Interviewer: The target is alkyl hydroperoxide reductase C from Pseudomonas aeruginosa: MSLINTQVQPFKVNAFHNGKFIEVTEESLKGKWSVLIFMPAAFTFNCPTEIEDAANNYGEFQKAGAEVYIVTTDTHFSHKVWHETSPAVGKAQFPLIGDPTHQLTNAFGVHIPEEGLALRGTFVINPEGVIKTVEIHSNEIARDVGETVRKLKAAQYTAAHPGEVCPAKWKEGEKTLAPSLDLVGKI

The starting nanobody, numbered sequentially like the target, is: EVQLLESGGGEVQPGGSLRLSCAASGFTISDNIMSWYRQAPGKQREWVSTIYIGGITYYAESVKGRFTISRDNAKNTLYLQMSSLRAEDTAVYYCATYTYEDGGIPTLEPKYWGQGTLVTVKP

The two are predicted to dock like this:
């Protein structure tokens, strides 16, 4: 069963953020848009490239009023050292969540039990804690975070404009559709 | 200087209504994401409602259908209209906002908070 339009369930995890260890819960996700980006593990080959892509796009998330969270199954202690030693990861200004108990990776359906790692899952979550988009890749296929920004903006736009839909490849500022029986078969 | 000043709290019977106000100064309320939070005695502060810059609103499940967030841009004031009040709505209510500053660190929580206004729903 898809997680789309479901409520994020209660959780409590630790993260490394701005030189500090902090607690993140489902309450932390409420009140603003949130993007959770799951990755297999710290100190791997592709995860730093995705974190750098997220860091390069972070200004767009901030302008849209959204927070970004990285999740791996490592502890938050590992994330501190990773941030301190990796030039790419050192650019991250957003929380690096540790999920060693797998409570988040299991709840979001991205846990690889035989490895204790996460699939590359991306979740856009609205201020009420409702999941609006889901993208899951196998571990050898890294993501384009610019596409996540596009999907966030589309989710925000449709929330503000009930009855409109964003067509294929829609980017902020482009036209949308208002579905009606008169459009069926004509577009 | 950014300031948020809540008012309108008080005692009310179950099923009653109150309207909370939050007068903002030092910034333009319509250019910012504005939120209401509340904290009941002995509990953690919890999110109640948010209004985004474009005017779209969001509500905690516990208050949806009973509370309405709004703003008056001419008065630079945020509102929370509360109706069908219940004993569990008893709390100190806080007005809060996120602001964008050059080089600012993104935060998990709103940056600026009011001092709060007490709402008591009596039996």
């Amino acid at each position: 069963m898809s997680l789309i339009n479901t409520q994020v369930q209660p959780f409590k995890v630790n993260a490394f953020h701005n030189g500090k260890f902090i607690e993140v819960t489902e309450e932390s996700l409420k009140g603003k848009w949130s993007v959770l980006i799951f990755m297999p593990a710290a100190f791997t080959f592709n995860c730093p490239t995705e974190i750098e892509d997220a860091a390069n796009n972070y200004g767009e998330f901030q302008k849209a009023g959204a927070e970004v969270y990285i999740v791996t199954t490592d502890t938050h202690f590992s994330h501190k050292v990773w941030h301190e030693t990796s030039p790419a990861v050192g650019k991250a200004q957003f929380p690096l969540i540790g999920d060693p108990t797998h409570q988040l990776t299991n709840a979001f359906g991205v846990h690889i039990p035989e490895e204790g790692l996460a699939l590359r899952g991306t979740f856009v979550i609205n201020p009420e804690g409702v999941i609006k988009t889901v993208e899951i890749h196998s571990n050898e296929i890294a993501r384009d975070v610019g596409e996540t920004v596009r999907k966030l903006k589309a989710a925000q736009y449709t929330a503000a404009h009930p009855g409109e839909v964003c067509p294929a490849k829609w980017k902020e500022g482009e036209k949308t559709l208002a579905p009606s029986l008169d459009l069926v078969g004509k577009i | 200087e950014v300031q948020l000043l809540e008012s309108g709290g008080g005692e009310v019977q179950p099923g009653g209504s109150l309207r909370l106000s939050c007068a903002a100064s030092g910034f333009t309320i319509s250019d910012n994401i504005m939120s209401w939070y509340r904290q009941a005695p002995g509990k953690q502060r919890e999110w109640v409602s948010t209004i985004y810059i474009g005017g779209i609103t969001y509500y905690a499940e516990s208050v949806k259908g009973r509370f309405t967030i709004s703003r008056d841009n001419a008065k630079n004031t945020l509102y929370l209209q509360m109706s069908s009040l219940r004993a569990e709505d008893t709390a100190v209510y806080y007005c809060a906002t996120y602001t964008y500053e050059d080089g600012g660190i993104p935060t998990l929580e709103p940056k600026y908070w009011g001092q709060g206004t007490l709402v008591t729903v009596k039996p």

Designer: All structures and binding effects here are computed, not measured.

Interviewer: Take Ile105 to Arg with Pro106 to Leu, in the binder's CDR3. Ile105 has no stable contact, while Pro106 rests against target Tyr58 and Gln62. Is this harmful or helpful?

Designer: Neither; the prediction is roughly neutral, so the start remains the baseline. Arg105 hydrogen-bonds to target Gln62 and Gln93, while Leu106 meets Gly65 and Ala66 and bonds to Gln62 through its backbone. New contacts need not bring a net gain.

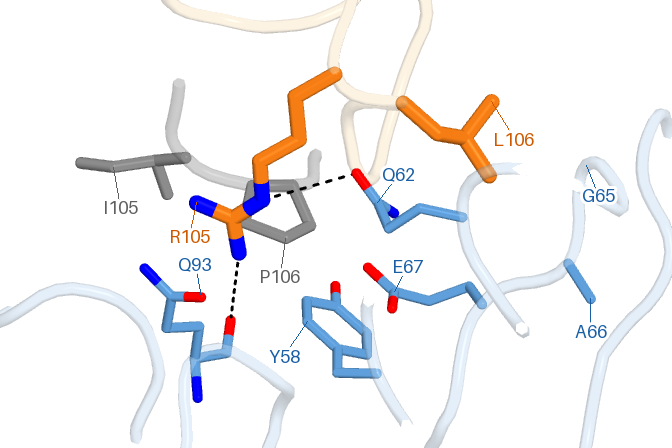
Ile105 to Arg and Pro106 to Leu near target Gln62, Gly65 and Gln93, with old side chains gray, new ones orange and target residues blue. The close-ups each come from a single predicted structure, whose polar contacts are dashed; some don't hold up in repeat predictions, and the text doesn't count them.

Interviewer: In CDR2, Tyr52 hydrogen-bonds to the backbone of target Trp33 and Gly65, and binder Tyr58 lies against Trp33, Pro127 and Glu128. Would ordering Tyr52 to Gln with Tyr58 to Met give me a better binder?

Designer: No, a far worse one is predicted, with no reliable pose. Flexible side chains probably cannot replace the rings' broad packing.

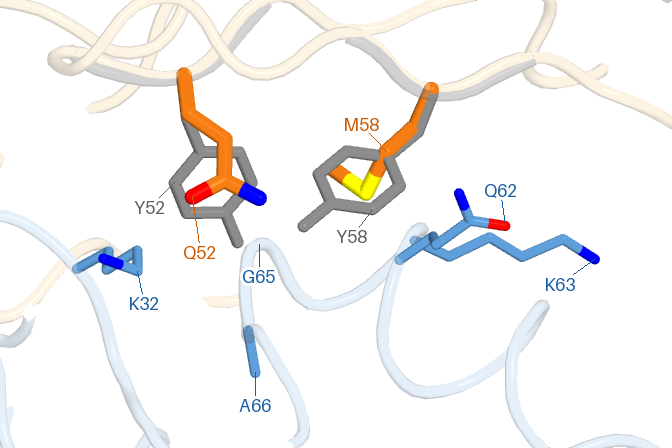
Tyr52 to Gln and Tyr58 to Met, with target Lys32, Gln62 and Gly65.

Interviewer: Those tyrosines flank target Trp33, and Pro106 meets Gln62. Rank Tyr52 to Asn, Tyr58 to Arg and Pro106 to Phe together against the baseline.

Designer: The baseline is predicted to bind far more strongly. This mutant's placement is uncertain, and no single edit can be blamed.

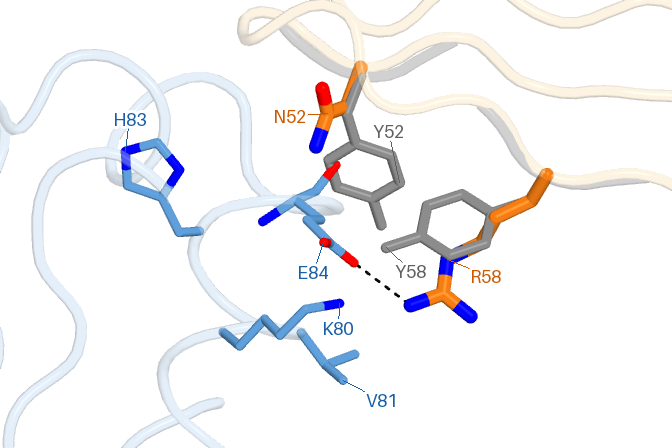
Tyr52 to Asn and Tyr58 to Arg, with target Lys80, His83 and Glu84.

Interviewer: Does Ile105 to Lys with Pro106 to Leu disrupt association? Only the proline holds steady contacts, with target Tyr58 and Gln62.

Designer: No, predicted association is promoted, and this becomes the baseline. Leu106 again meets target Gln62, Gly65 and Ala66, while Lys105 just grazes Gln62. The contacts don't explain why lysine outdoes arginine.

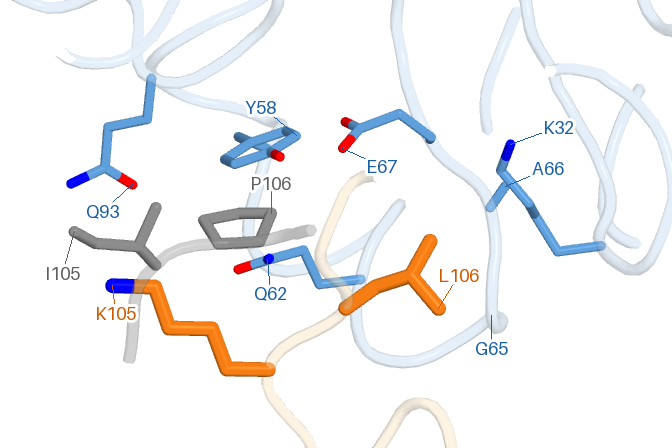
Ile105 to Lys and Pro106 to Leu near target Gln62, Gly65 and Ala66.

Interviewer: Ile56 touches target Ala160, Tyr98 touches Lys32, and Lys111 has no regular partner. Is combining Ile56 to Thr, Tyr98 to Trp and Lys111 to Ala harmful or helpful?

Designer: Roughly neutral as modelled, so none is kept. Trp98 spreads across target Lys30, Gly31 and Lys32, but Thr56 hardly reaches Ala160. Gains and losses may cancel.

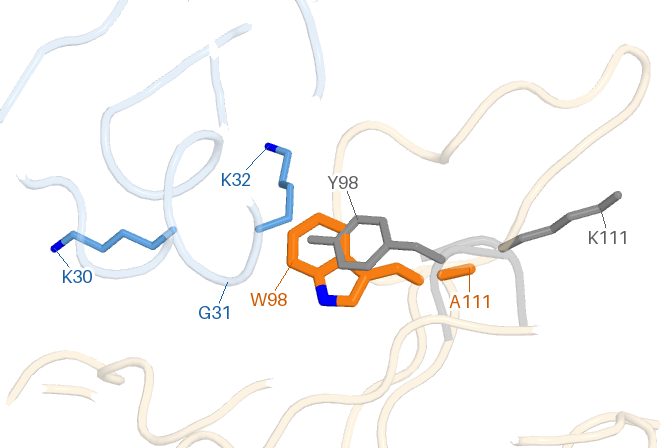
Tyr98 to Trp and Lys111 to Ala, with target Lys30, Gly31 and Lys32.

Interviewer: Binder Tyr58 sits on target Trp33, Tyr98 on Lys32, and Leu108 on His17, Glu67, Tyr69 and Pro95. Would Tyr58 to Leu, Tyr98 to Thr and Leu108 to Trp give me a better binder?

Designer: No, a far worse one is expected, without a dependable pose. Lost aromatic packing or crowding at 108 could be responsible.

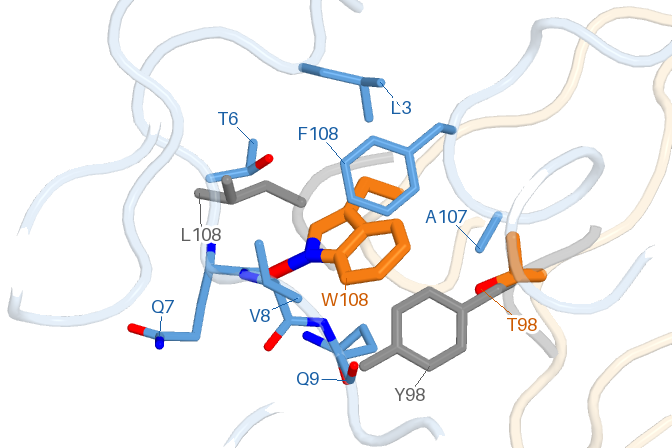
Leu108 to Trp and Tyr98 to Thr, with target Leu3, Gln7 and Phe108.

Interviewer: Rank Ile53 to Pro, Gly54 to Asp and Tyr98 to Trp together against the baseline. Of these, only Tyr98 consistently touches the target, at Lys32.

Designer: The mutant is predicted to bind more strongly and becomes the baseline. Trp98 covers target Gly31 and Lys32, Asp54 brushes Ala160, and Pro53 has no lasting contact. The larger ring may suit that target loop, or proline may stiffen CDR2; the effects aren't separated.

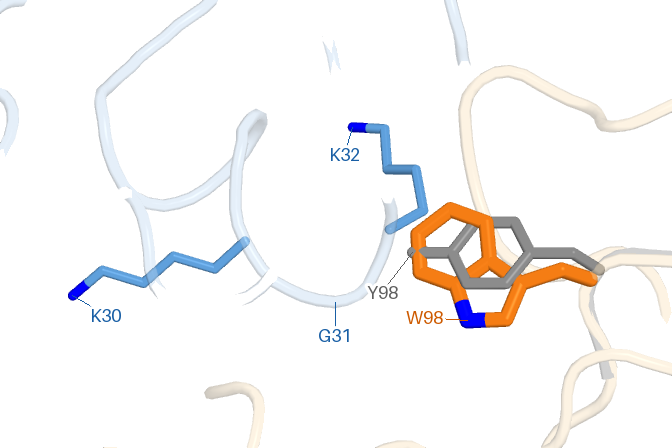
Tyr98 to Trp beside target Lys30, Gly31 and Lys32.

Interviewer: Tyr52 bonds to target Trp33 and Gly65, and Leu106 lies along Gly65, Ala66 and Glu67. Does Tyr52 to Gly with Leu106 to Pro disrupt association?

Designer: Yes, severely in the prediction, leaving no trustworthy pose. Glycine removes the whole side chain and proline lacks a backbone hydrogen-bond donor, so either might contribute.

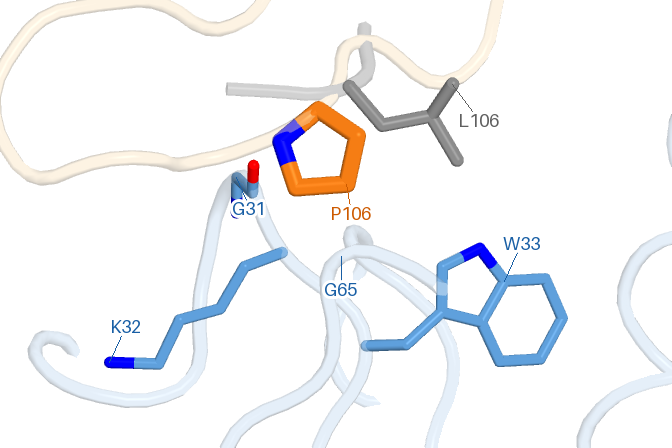
Leu106 to Pro, with target Lys32, Trp33 and Gly65.

Interviewer: Is Tyr52 to Leu with Tyr58 to Arg harmful or helpful? Both binder rings currently press on target Trp33.

Designer: Very harmful, as computed, and no convincing pose emerges. Leucine is hydrophobic but has no hydroxyl for the target backbone, which may matter, though arginine could share the blame.

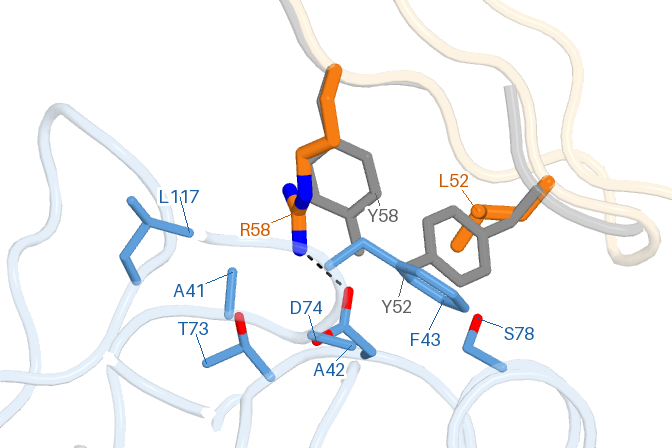
Tyr52 to Leu and Tyr58 to Arg, with target Phe43, Asp74 and Leu117.

Interviewer: Asn32, in CDR1, has no persistent target contact. Would ordering Asn32 to Tyr improve my binder?

Designer: No, an equivalent binder is predicted, so asparagine stays. Tyr32 finds no partner either, which probably explains the indifference.

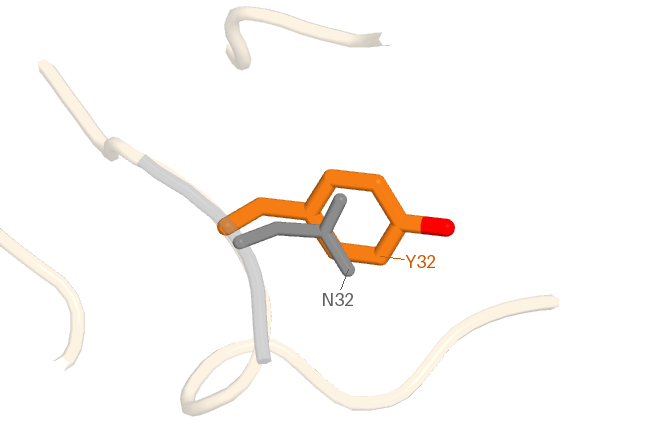
Asn32 to Tyr, with no target residue close enough to draw.

Interviewer: Leu106 lines target Gly65 to Glu67, its backbone bonded to Gln62. Which binds more strongly, Leu106 to Asn or the baseline?

Designer: Neither; they look equivalent in the prediction, and leucine stays. Asn106 only skims nearby target residues, including Gln62 and Glu67, so leucine's packing seems dispensable.

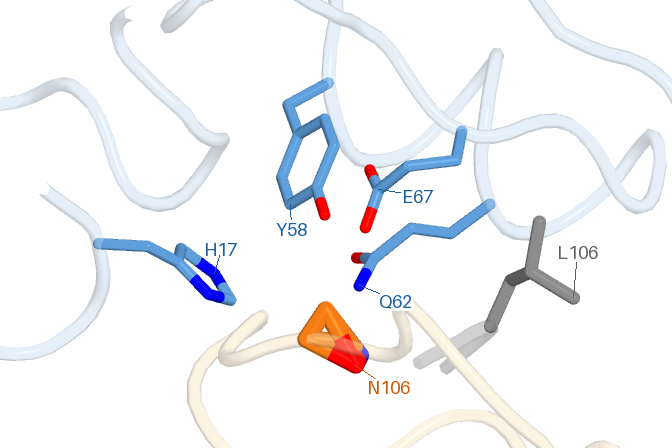
Leu106 to Asn near target His17, Tyr58, Gln62 and Glu67.

Interviewer: Gly104 grazes target Gln62, Leu106 bonds to it, and Thr107 has no steady partner. Does combining Gly104 to Pro, Leu106 to Asn and Thr107 to Pro disrupt association?

Designer: Yes, modelled association is weaker, although Pro104 meets target Tyr58 and Pro107 meets His17, Glu67 and Pro95. Asn106 scarcely reaches His17. Since asparagine alone is neutral, the prolines may constrain CDR3 unfavorably.

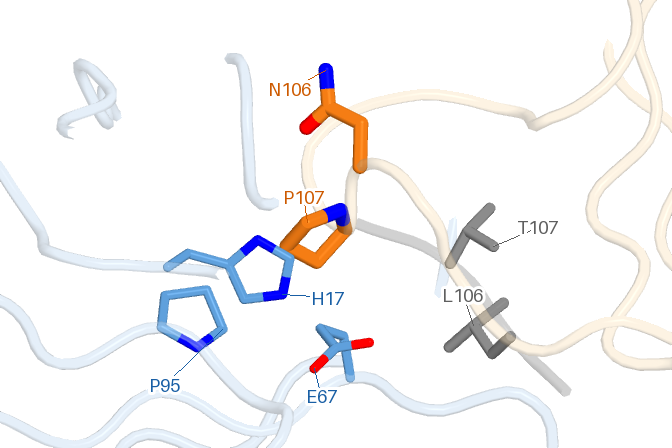
Leu106 to Asn and Thr107 to Pro near target His17, Glu67 and Pro95.

Interviewer: Is Tyr52 to Arg alone harmful or helpful? The ring sits among target Lys32, Trp33 and Gly65.

Designer: Very harmful to predicted binding, with no credible pose. This isolates position 52: arginine can donate hydrogen bonds, but probably fits poorly and brings positive charge near target Lys32.

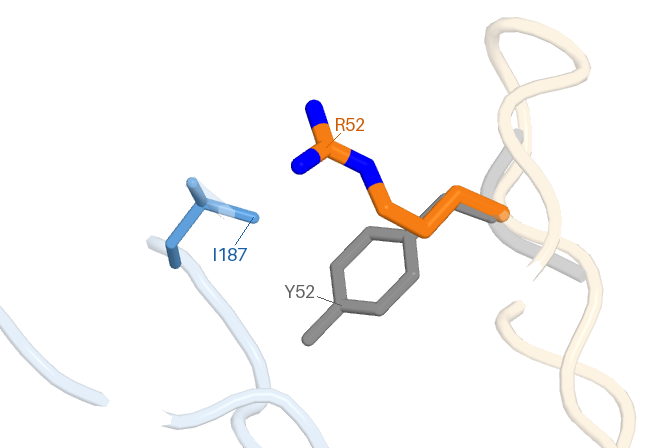
Tyr52 to Arg, with target Ile187.

Interviewer: Leu106 contacts target Gln62 and Gly65 to Glu67, while Lys111 remains unengaged. Would Leu106 to Pro with Lys111 to Ala give me a better binder?

Designer: No, an equivalent one is expected, so the baseline stands. Pro106 finds target His17, Tyr58 and Gln93 instead. That tolerance suggests Tyr52 to Gly drives the loss in the earlier pairing.

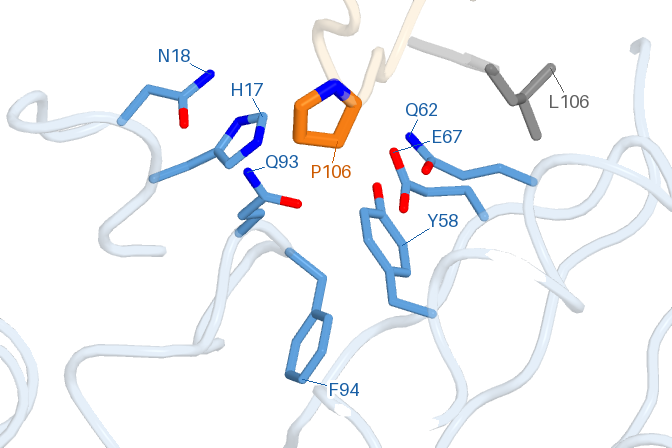
Leu106 to Pro near target His17, Tyr58 and Gln93.

Interviewer: Tyr52 bonds to target Trp33 and Gly65, Trp98 covers Gly31 and Lys32, and Lys105 brushes Gln62. Rank Tyr52 to Trp, Trp98 to Thr and Lys105 to Gln together against the baseline.

Designer: The baseline's computed binding is far stronger. Trp52 still touches target Trp33 and Gly65 but loses both hydrogen bonds, and Thr98 holds no contact. Gln105 bonds to target Gln93, while binder Glu46 nears the like-charged target Glu27. A ring alone may not suffice at 52, though the other changes could also matter.

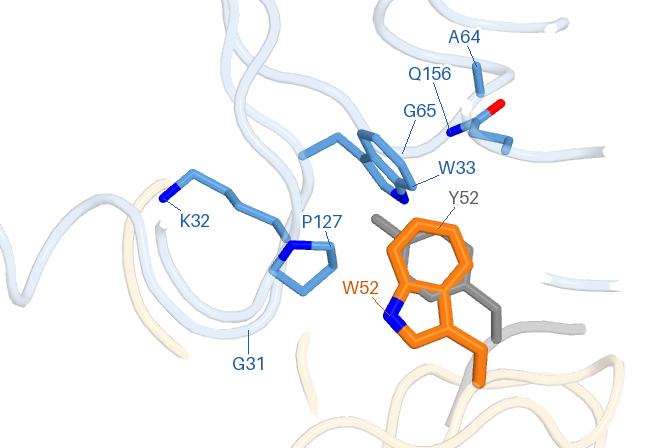
Tyr52 to Trp among target Trp33, Gly65 and Pro127.

Interviewer: Ile56 leans on target Ala159 and Ala160, in a helix. Does Ile56 to Thr alone disrupt association?

Designer: No, predicted association is promoted, and the edit is kept. Thr56 retains both alanines, Tyr52 adds target Pro127, and Trp98 bonds to the backbone of Gly31. A smaller side chain may let its neighbors settle. The earlier mutant containing Thr56 is neutral, so context seems to matter.

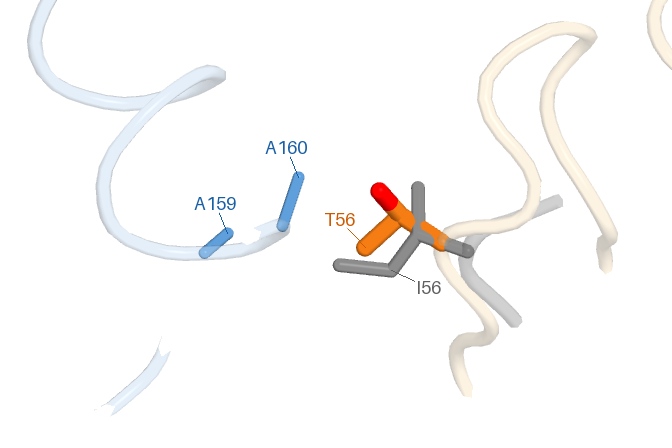
Ile56 to Thr beside target Ala159 and Ala160.

Interviewer: Which design ranks best overall?

Designer: The one carrying Pro53, Asp54, Thr56, Trp98, Lys105 and Leu106, predicted to bind far better than the start, with a confidently modelled interface: EVQLLESGGGEVQPGGSLRLSCAASGFTISDNIMSWYRQAPGKQREWVSTIYPDGTTYYAESVKGRFTISRDNAKNTLYLQMSSLRAEDTAVYYCATWTYEDGGKLTLEPKYWGQGTLVTVKP

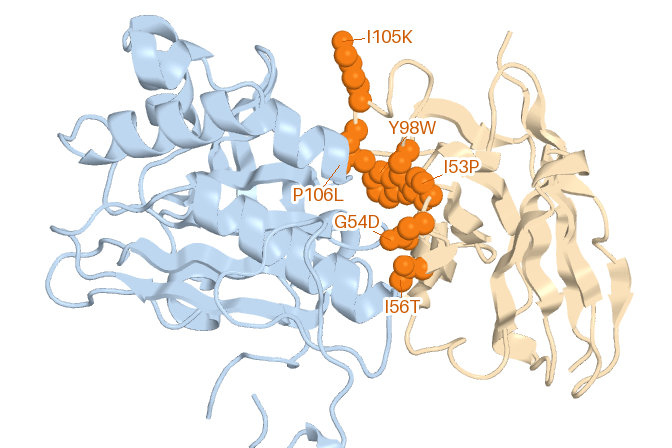
The final complex, with target pale blue, binder pale orange and side chains differing from the start as orange spheres.

Interviewer: What does this target want from a binder?

Designer: The predictions favor tyrosine at 52, offering a ring for packing and a hydroxyl for the backbone of target Trp33 and Gly65. They favor keeping binder Tyr58 too, though it is never changed alone. Framework Trp47 against target Gly31 and Pro127, and Lys64's salt bridge to Glu128, also form the interface but go untested.

The best combination has a broad tryptophan at 98 over target Gly31 and Lys32, a compact threonine at 56 against the helix, and leucine at 108 by target Tyr69. Position 106 accepts leucine, asparagine or proline. Above all, the predictions discourage replacing Tyr52; they also disfavor paired prolines at 104 and 107, and choosing edits merely because they add contacts.